# Side-chain replacements in a minibinder against a Pseudomonas PFL_4709 family protein

The target was an integrating conjugative element protein of the PFL_4709 family, from Pseudomonas.

Target sequence: MLNAPLLARLQAATIICGSLALGNAHAEAWVVTDSAHPLIIPPGVEIRVILLDDQERLENQLSRNLPPSPQQAAIAAQRMVKSPEGVRLMEELAKVQQGLTDVWSAGVEKIPAVVVDRKYVVYGQPDVANALKVIERSRGQQ

Starting binder sequence: VRVSLDDFRRDMEEFLDDFQAEVEAAGLDDGEAEDEDAGVRAFRRSRSRFLRRRFRRLMAAFAQ

Here is the predicted structure of the unmutated complex.
Amino acid sequence: MLNAPLLARLQAATIICGSLALGNAHAEAWVVTDSAHPLIIPPGVEIRVILLDDQERLENQLSRNLPPSPQQAAIAAQRMVKSPEGVRLMEELAKVQQGLTDVWSAGVEKIPAVVVDRKYVVYGQPDVANALKVIERSRGQQ
Amino acid sequence: VRVSLDDFRRDMEEFLDDFQAEVEAAGLDDGEAEDEDAGVRAFRRSRSRFLRRRFRRLMAAFAQ
Repeated sequence: MLNAPLLARLQAATIICGSLALGNAHAEAWVVTDSAHPLIIPPGVEIRVILLDDQERLENQLSRNLPPSPQQAAIAAQRMVKSPEGVRLMEELAKVQQGLTDVWSAGVEKIPAVVVDRKYVVYGQPDVANALKVIERSRGQQ
Repeated sequence: VRVSLDDFRRDMEEFLDDFQAEVEAAGLDDGEAEDEDAGVRAFRRSRSRFLRRRFRRLMAAFAQ
């Protein structure tokens, strides 16, 4: 579970430097979780939801109707990615990869996590409103 | 680092070409699969390797 943090430990200052844009007025809030760790997201709060099991879900959709023969599966997969559904799935997978890259770059080590401005993280709080209050209290004491 | 949709599609098409070549090189007969889901499992394994390799490339680019 810690392999990404090795690179993140050496690059944490770089990621934190990117987070030094904390002076802007638009806080960037993410919740990072999966289907096994549901969260309570308060209404009226703009929050980006990153689901770590979305890639597997989309991969399963991509292969759901493939024939059992490896050769036929290869041909069918090539047709699928060119189809309208395939184009949509590719767009979703690219967005999921962006989310995974963002999670890694922010140094998120476990879930559920609430992340603000790529810097402040609260773990293990399924009530997102409470996690945000904890983060605001920490930022206000600085 | 931004994930480009055009680059992702290009990489996926290259992966699919590589997968088809791998299947052909393995000499597997069409329709002689001993397991009803062998093709799906082979595709899923190759796809997972591709996505993990791509993710590692994104991380390496971000670290620079």

All structures and effects on binding were computed with a model, not measured.

## Design 1: V3R

V3R lowered predicted affinity relative to the starting design, which remained the incumbent. In the binder's N-terminal loop, V3 had rested against target A94, Q97 and Q98, with a backbone hydrogen bond to Q98. The variant could not be placed reliably, but a long, charged arginine plausibly suited this patch less than a compact, nonpolar valine.

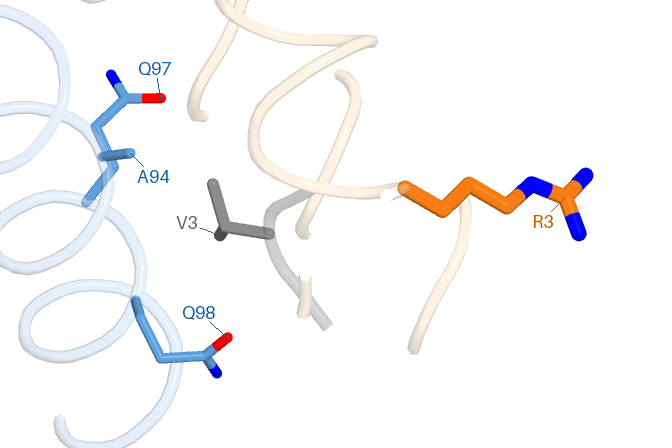
V3R laid onto the incumbent's pose, with the old side chain gray, the new one orange and target A94, Q97 and Q98 blue. These views use one predicted model apiece and draw its polar contacts as dashes; the discussion ignores those that don't recur across predictions.

## Design 2: V23F

Predicted affinity decreased with V23F. The valine, in binder helix 1, had lain against target P70 and Q71, and the variant had no dependable pose. An aromatic ring may have been too bulky here.

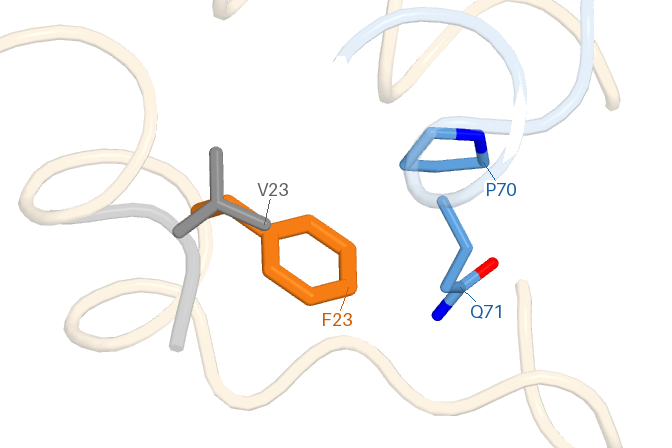
V23F beside target P70 and Q71.

## Design 3: V23M

V23M gave lower predicted affinity than the incumbent, and its binding geometry was uncertain. Methionine is nonpolar and flexible, yet it too fell short of valine. Together, the two replacements suggested that the site facing target P70 and Q71 preferred a short side chain.

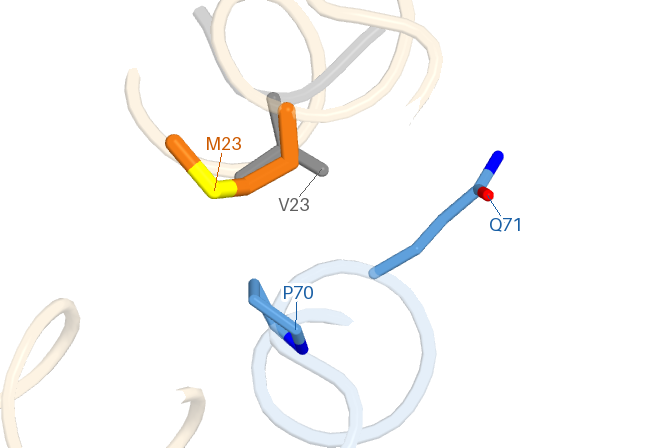
V23M with target P70 and Q71.

## Design 4: F19V/L51S

With F19V/L51S, predicted affinity was lower. Binder F19 in helix 1 had covered target A74, while binder L51 in helix 2 had met target Q55 and E59 and shared a backbone hydrogen bond with Q97. Both replacements removed nonpolar surface, a possible cause of the decrease. No reliable pose emerged, and their effects could not be separated.

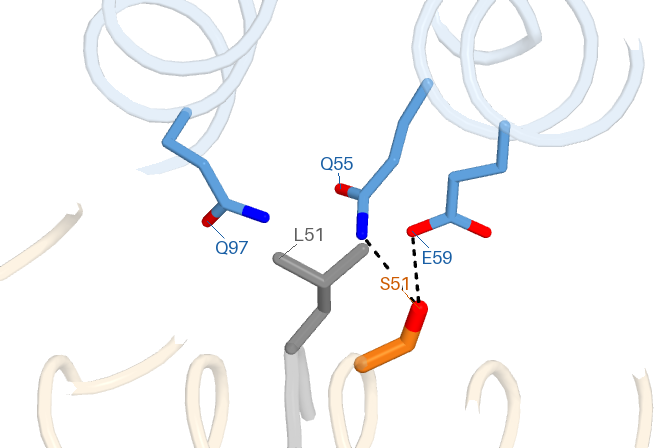
L51S near target Q55, E59 and Q97.

## Design 5: R2K/F43I

R2K/F43I decreased predicted affinity. Binder R2 had only grazed target Q98, whereas F43 in helix 2 had nestled among target L62, S63, L66 and A77. Losing the ring from this largely hydrophobic patch seemed a likelier cause than exchanging one positive residue for another. However, neither replacement was tried alone, and the variant's placement was unresolved.

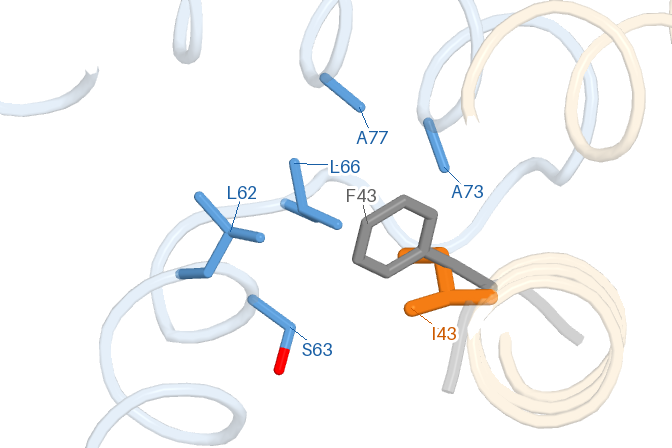
F43I superimposed on the incumbent's pose, among target L62, S63, L66, A73 and A77.

## Design 6: Q20N

Predicted affinity was lower for Q20N. From binder helix 1, glutamine had touched target A74 and hydrogen-bonded to Q78. Asparagine keeps the amide but has one less methylene, so it may have offered A74 less nonpolar surface. There was no trustworthy pose to check this against.

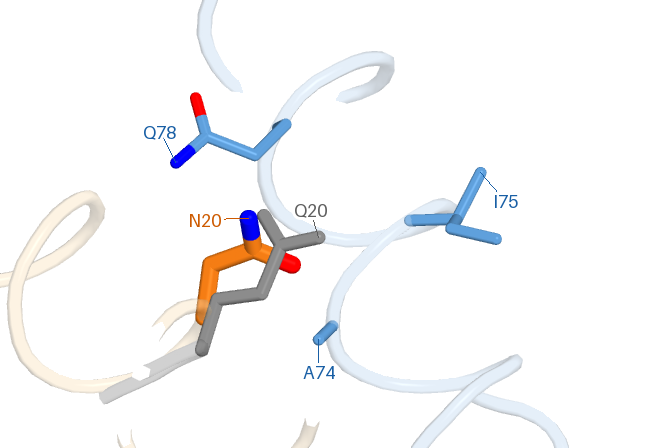
Q20N facing target A74, I75 and Q78.

## Design 7: F55L

F55L increased predicted affinity and became the incumbent. In binder helix 2, phenylalanine had contacted target L100 and T101; leucine kept only L100. Elsewhere, binder S48 gained a hydrogen bond to target E59. The smaller side chain may have let the helix settle better while preserving a hydrophobic contact.

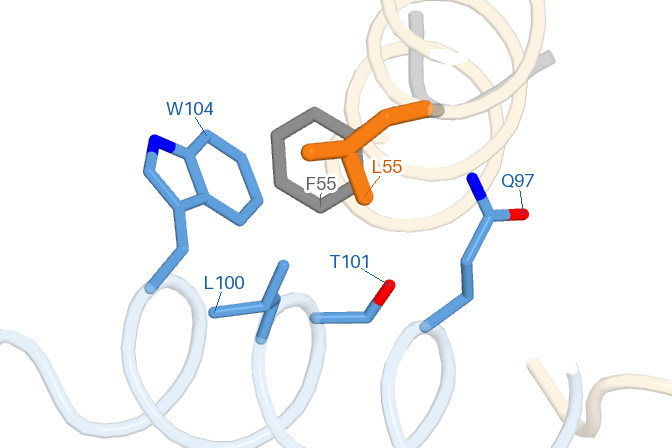
F55L amid target Q97, L100, T101 and W104.

## Design 8: R44H

Added to F55L, R44H made predicted affinity far lower. The arginine in binder helix 2 had hydrogen-bonded to target S63, and the variant lacked a convincing bound arrangement. Histidine's rigid ring may have fitted poorly here, though the old contact alone did not explain so large a decrease.

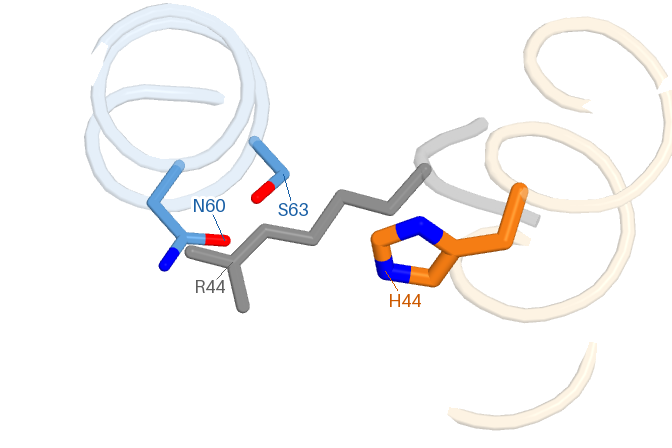
R44H next to target N60 and S63.

## Design 9: A33E/M59A

Predicted affinity decreased with A33E/M59A. A33, in the loop between the binder's helices, had made no lasting contact, while binder M59 in helix 2 had leaned on target W104. Alanine probably covered less of that indole ring, but extra negative charge in an already acidic loop could also have mattered. The complex was too uncertain to tell.

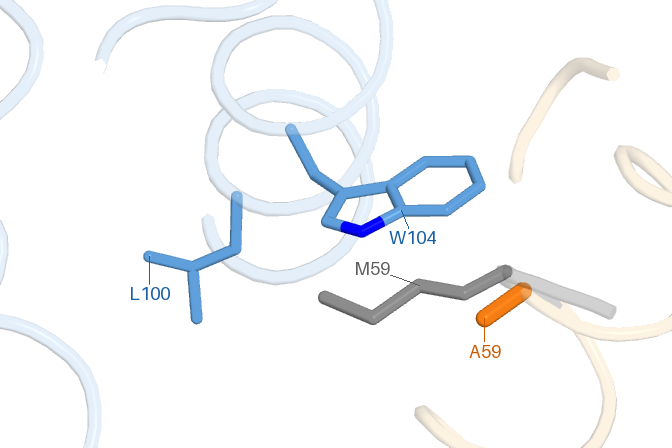
M59A overlaid on the incumbent's pose, near target L100 and W104.

## Design 10: L16Y/F43L

L16Y/F43L decreased predicted affinity sharply. Binder L16 in helix 1 had contacted target A77, Q78 and V81, and binder F43 had met target S63, L66 and A77. Both helices thus converged on A77, and enlarging one side chain while shrinking the other may have upset their shared packing. The variant had no well-defined pose, and neither replacement could be blamed alone.

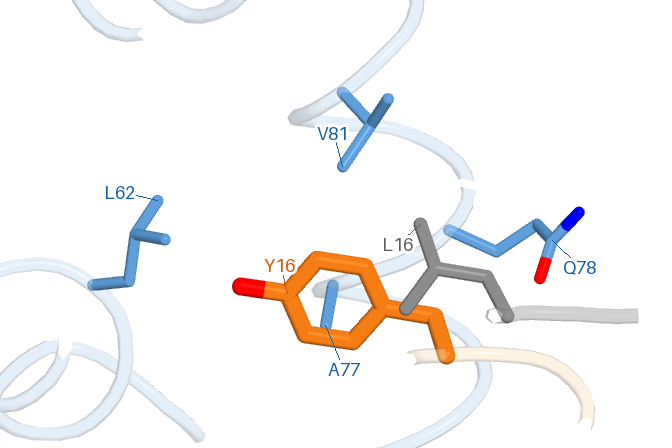
L16Y with target L62, A77, Q78 and V81.

## Design 11: R47L

R47L increased predicted affinity sharply and joined F55L in the incumbent. In binder helix 2, arginine had lain along target E59, hydrogen-bonding to its backbone and to target S63. Leucine gave up those bonds, stayed against E59 and reached target L62. Nearby, binder R44 exchanged its hydrogen bond to target S63 for packing, and binder S48 lost its bond to target E59.

Hydrophobic contact with L62 was probably worth more than the lost bonds. Partly burying an arginine strips water from its charge, a cost that hydrogen bonds do not always repay.

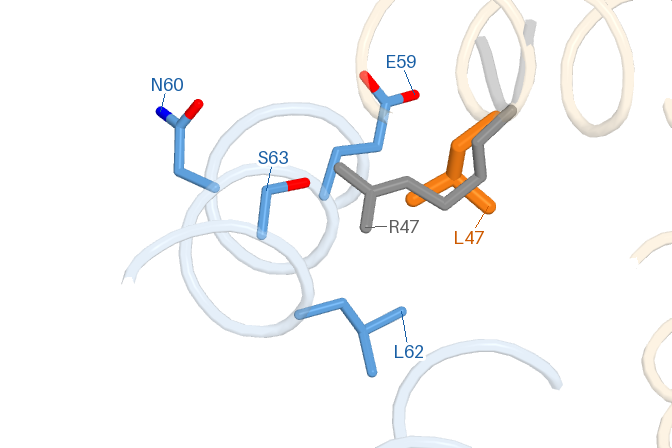
R47L against target E59, N60, L62 and S63.

## Design 12: A42L

A42L left predicted affinity about the same and was not kept. The alanine in binder helix 2 had no persistent target partner, and leucine merely brushed target P70. Binder L28 also came against P70, but these peripheral contacts apparently added little.

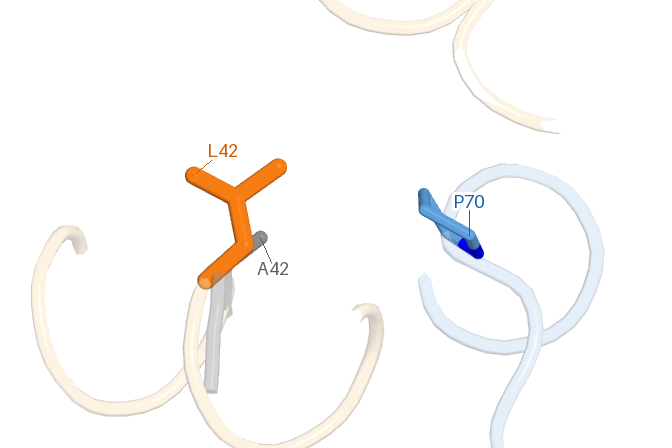
A42L near target P70.

## Design 13: F8Y

Predicted affinity was far lower with F8Y. In binder helix 1, both rings sat against target M90, L93 and A94. Elsewhere, binder V3 lost contact with target Q97, and binder L28 gained contact with target P70. These small shifts did not account for the decrease. A plausible cost was placing tyrosine's hydroxyl in a nonpolar site without a good hydrogen-bond partner.

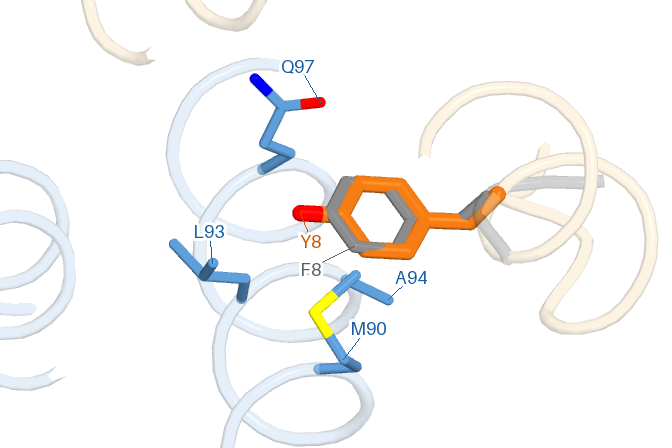
F8Y among target M90, L93, A94 and Q97.

## Design 14: S48A

S48A made no appreciable difference to predicted affinity, so the incumbent stood. Serine and alanine alike only skimmed target E59 from binder helix 2, and binder L28 picked up target P70. The hydroxyl appeared dispensable in this background.

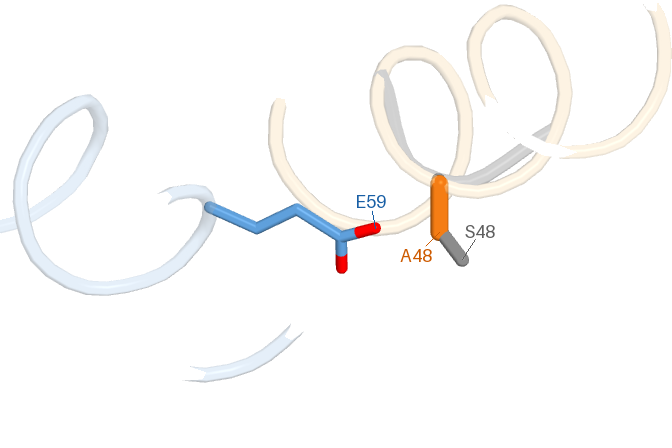
S48A beside target E59.

## Design 15: R44S

With R44S, predicted affinity held roughly steady, and arginine was retained. Binder R44 had hydrogen-bonded to target N60 and rested on S63; serine bonded to S63 instead. Binder F62 shifted from target W104 to T101, binder L28 gained target P70, and binder V3 lost target Q97. A small polar residue was evidently tolerated where histidine had not been, although histidine was tried before R47L.

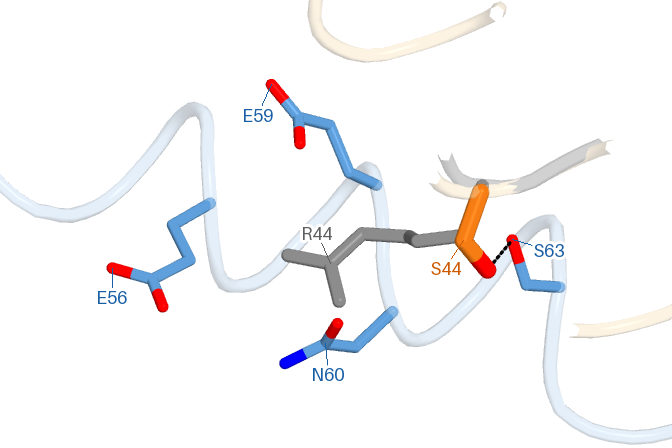
R44S with target E56, E59, N60 and S63.

## Design 16: M59R

Predicted affinity was essentially unchanged by M59R, which was not carried forward. Arginine lay against target W104 as methionine had, and binder R54 added packing with target Q97. Either long side chain seemed able to cover the indole, regardless of charge.

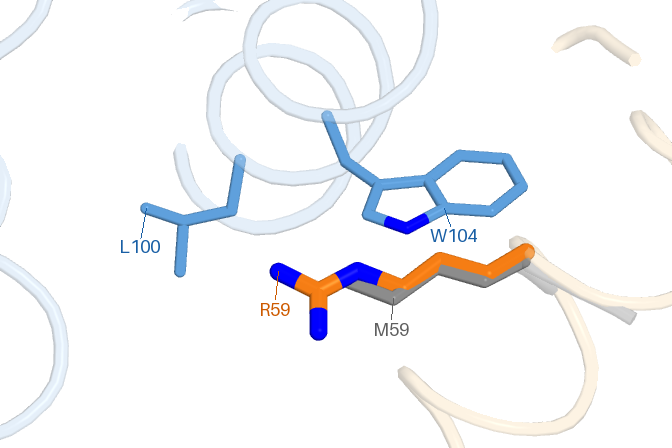
M59R alongside target L100 and W104.

## Design 17: Q20E

Q20E gave similar predicted affinity and did not displace the incumbent. Glutamate preserved both the contact with target A74 and the hydrogen bond to target Q78. It matches glutamine in length and can accept a bond from an amide, which probably made the exchange neutral. Binder L28 also met target P70.

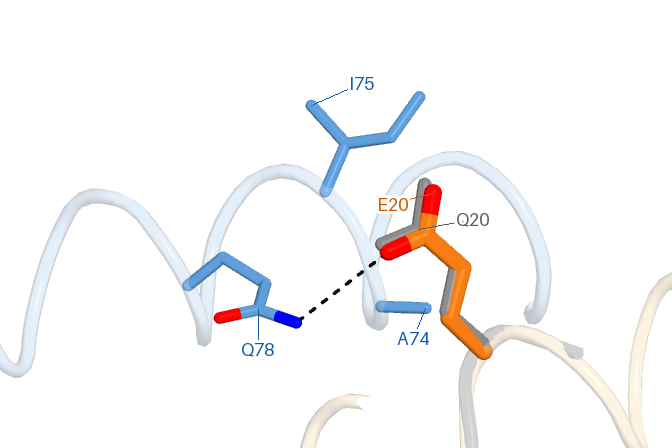
Q20E opposite target A74, I75 and Q78.

## Design 18: V40P/F62A

Predicted affinity was higher with V40P/F62A, and both replacements entered the incumbent. Near the start of binder helix 2, proline kept valine's contact with target L66. At the far end, alanine still touched target W104 but no longer reached S105. Binder S48 regained its hydrogen bond to target E59, while binder V3 lost target Q97.

Proline is often well suited to a helix's first turn and may have steadied it, or removing the phenyl ring may have eased the fit at W104. Neither effect was isolated.

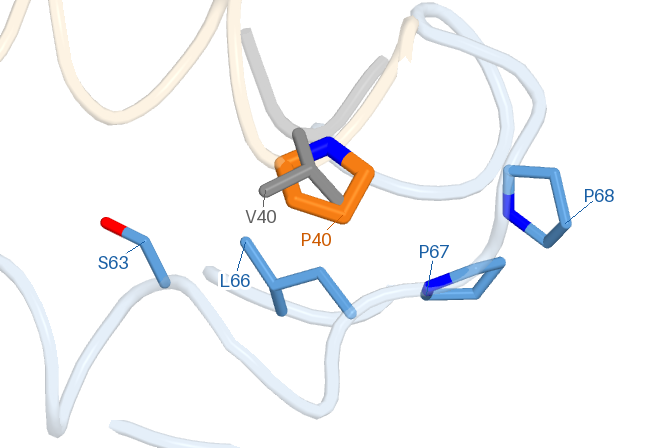
V40P near target S63, L66, P67 and P68.

## Design 19: Q20L/E36L

Q20L/E36L left predicted affinity about level, and the incumbent stayed. Binder L20 kept the contact with target A74 but could not hydrogen-bond to Q78. In the binder's loop, L36 settled against target P68, which glutamate had scarcely reached, and binder R9 gained contact with target M90. Added packing may have offset the lost bond, or both may have mattered little.

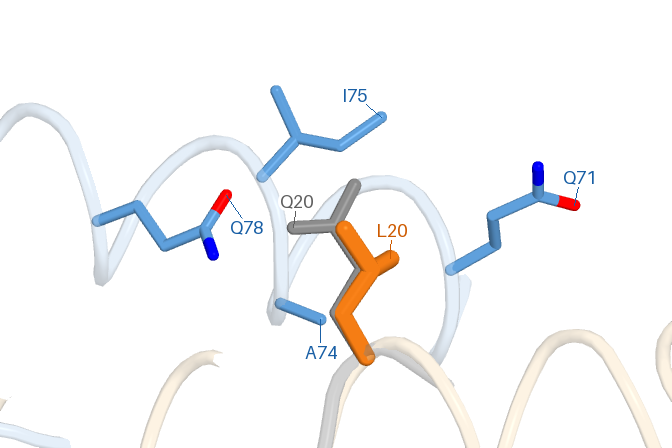
Q20L with target Q71, A74, I75 and Q78.

## The final design: V40P/R47L/F55L/F62A

Design 18 was the best overall, with far higher predicted affinity than the start and a confidently modelled interface.

Final binder sequence: VRVSLDDFRRDMEEFLDDFQAEVEAAGLDDGEAEDEDAGPRAFRRSLSRFLRRRLRRLMAAAAQ

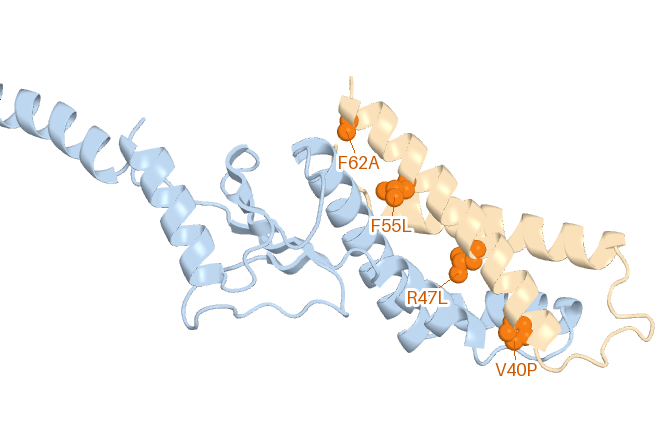
The final complex, with the target pale blue, the binder pale orange and the side chains that differ from the start as orange spheres.

## What this target wants from a binder

The predictions favored well-sized nonpolar side chains along both binder helices. The clearest gains came from leucine at binder position 47, against target E59 and L62, and at 55, against target L100. Proline at 40 and alanine at 62 were favored as a pair.

Binder F8 on target M90, L93 and A94 appeared to need a ring without a hydroxyl, and compact valines were preferred at binder positions 3 and 23. Binder L16, F19, F43 and L51 also carried packing, though they were changed only in paired replacements. Against target W104, binder position 59 accepted either methionine or arginine.

Polar positions allowed some latitude. Binder position 20 accepted glutamine or glutamate, and leucine alongside E36L. Binder R44 ended with salt bridges to target E56 and E59, yet serine had served about as well in the preceding incumbent. The hydrogen bond from binder D17 to target Q78, and the backbone bond from binder G39 to target P68, were present in both the starting and final designs but went untested.

The predictions argued against arginine at binder positions 3 and 47, tyrosine at 8, asparagine at 20, larger side chains at 23 and histidine at 44. Adding a light peripheral contact, as at binder position 42, brought no predicted benefit.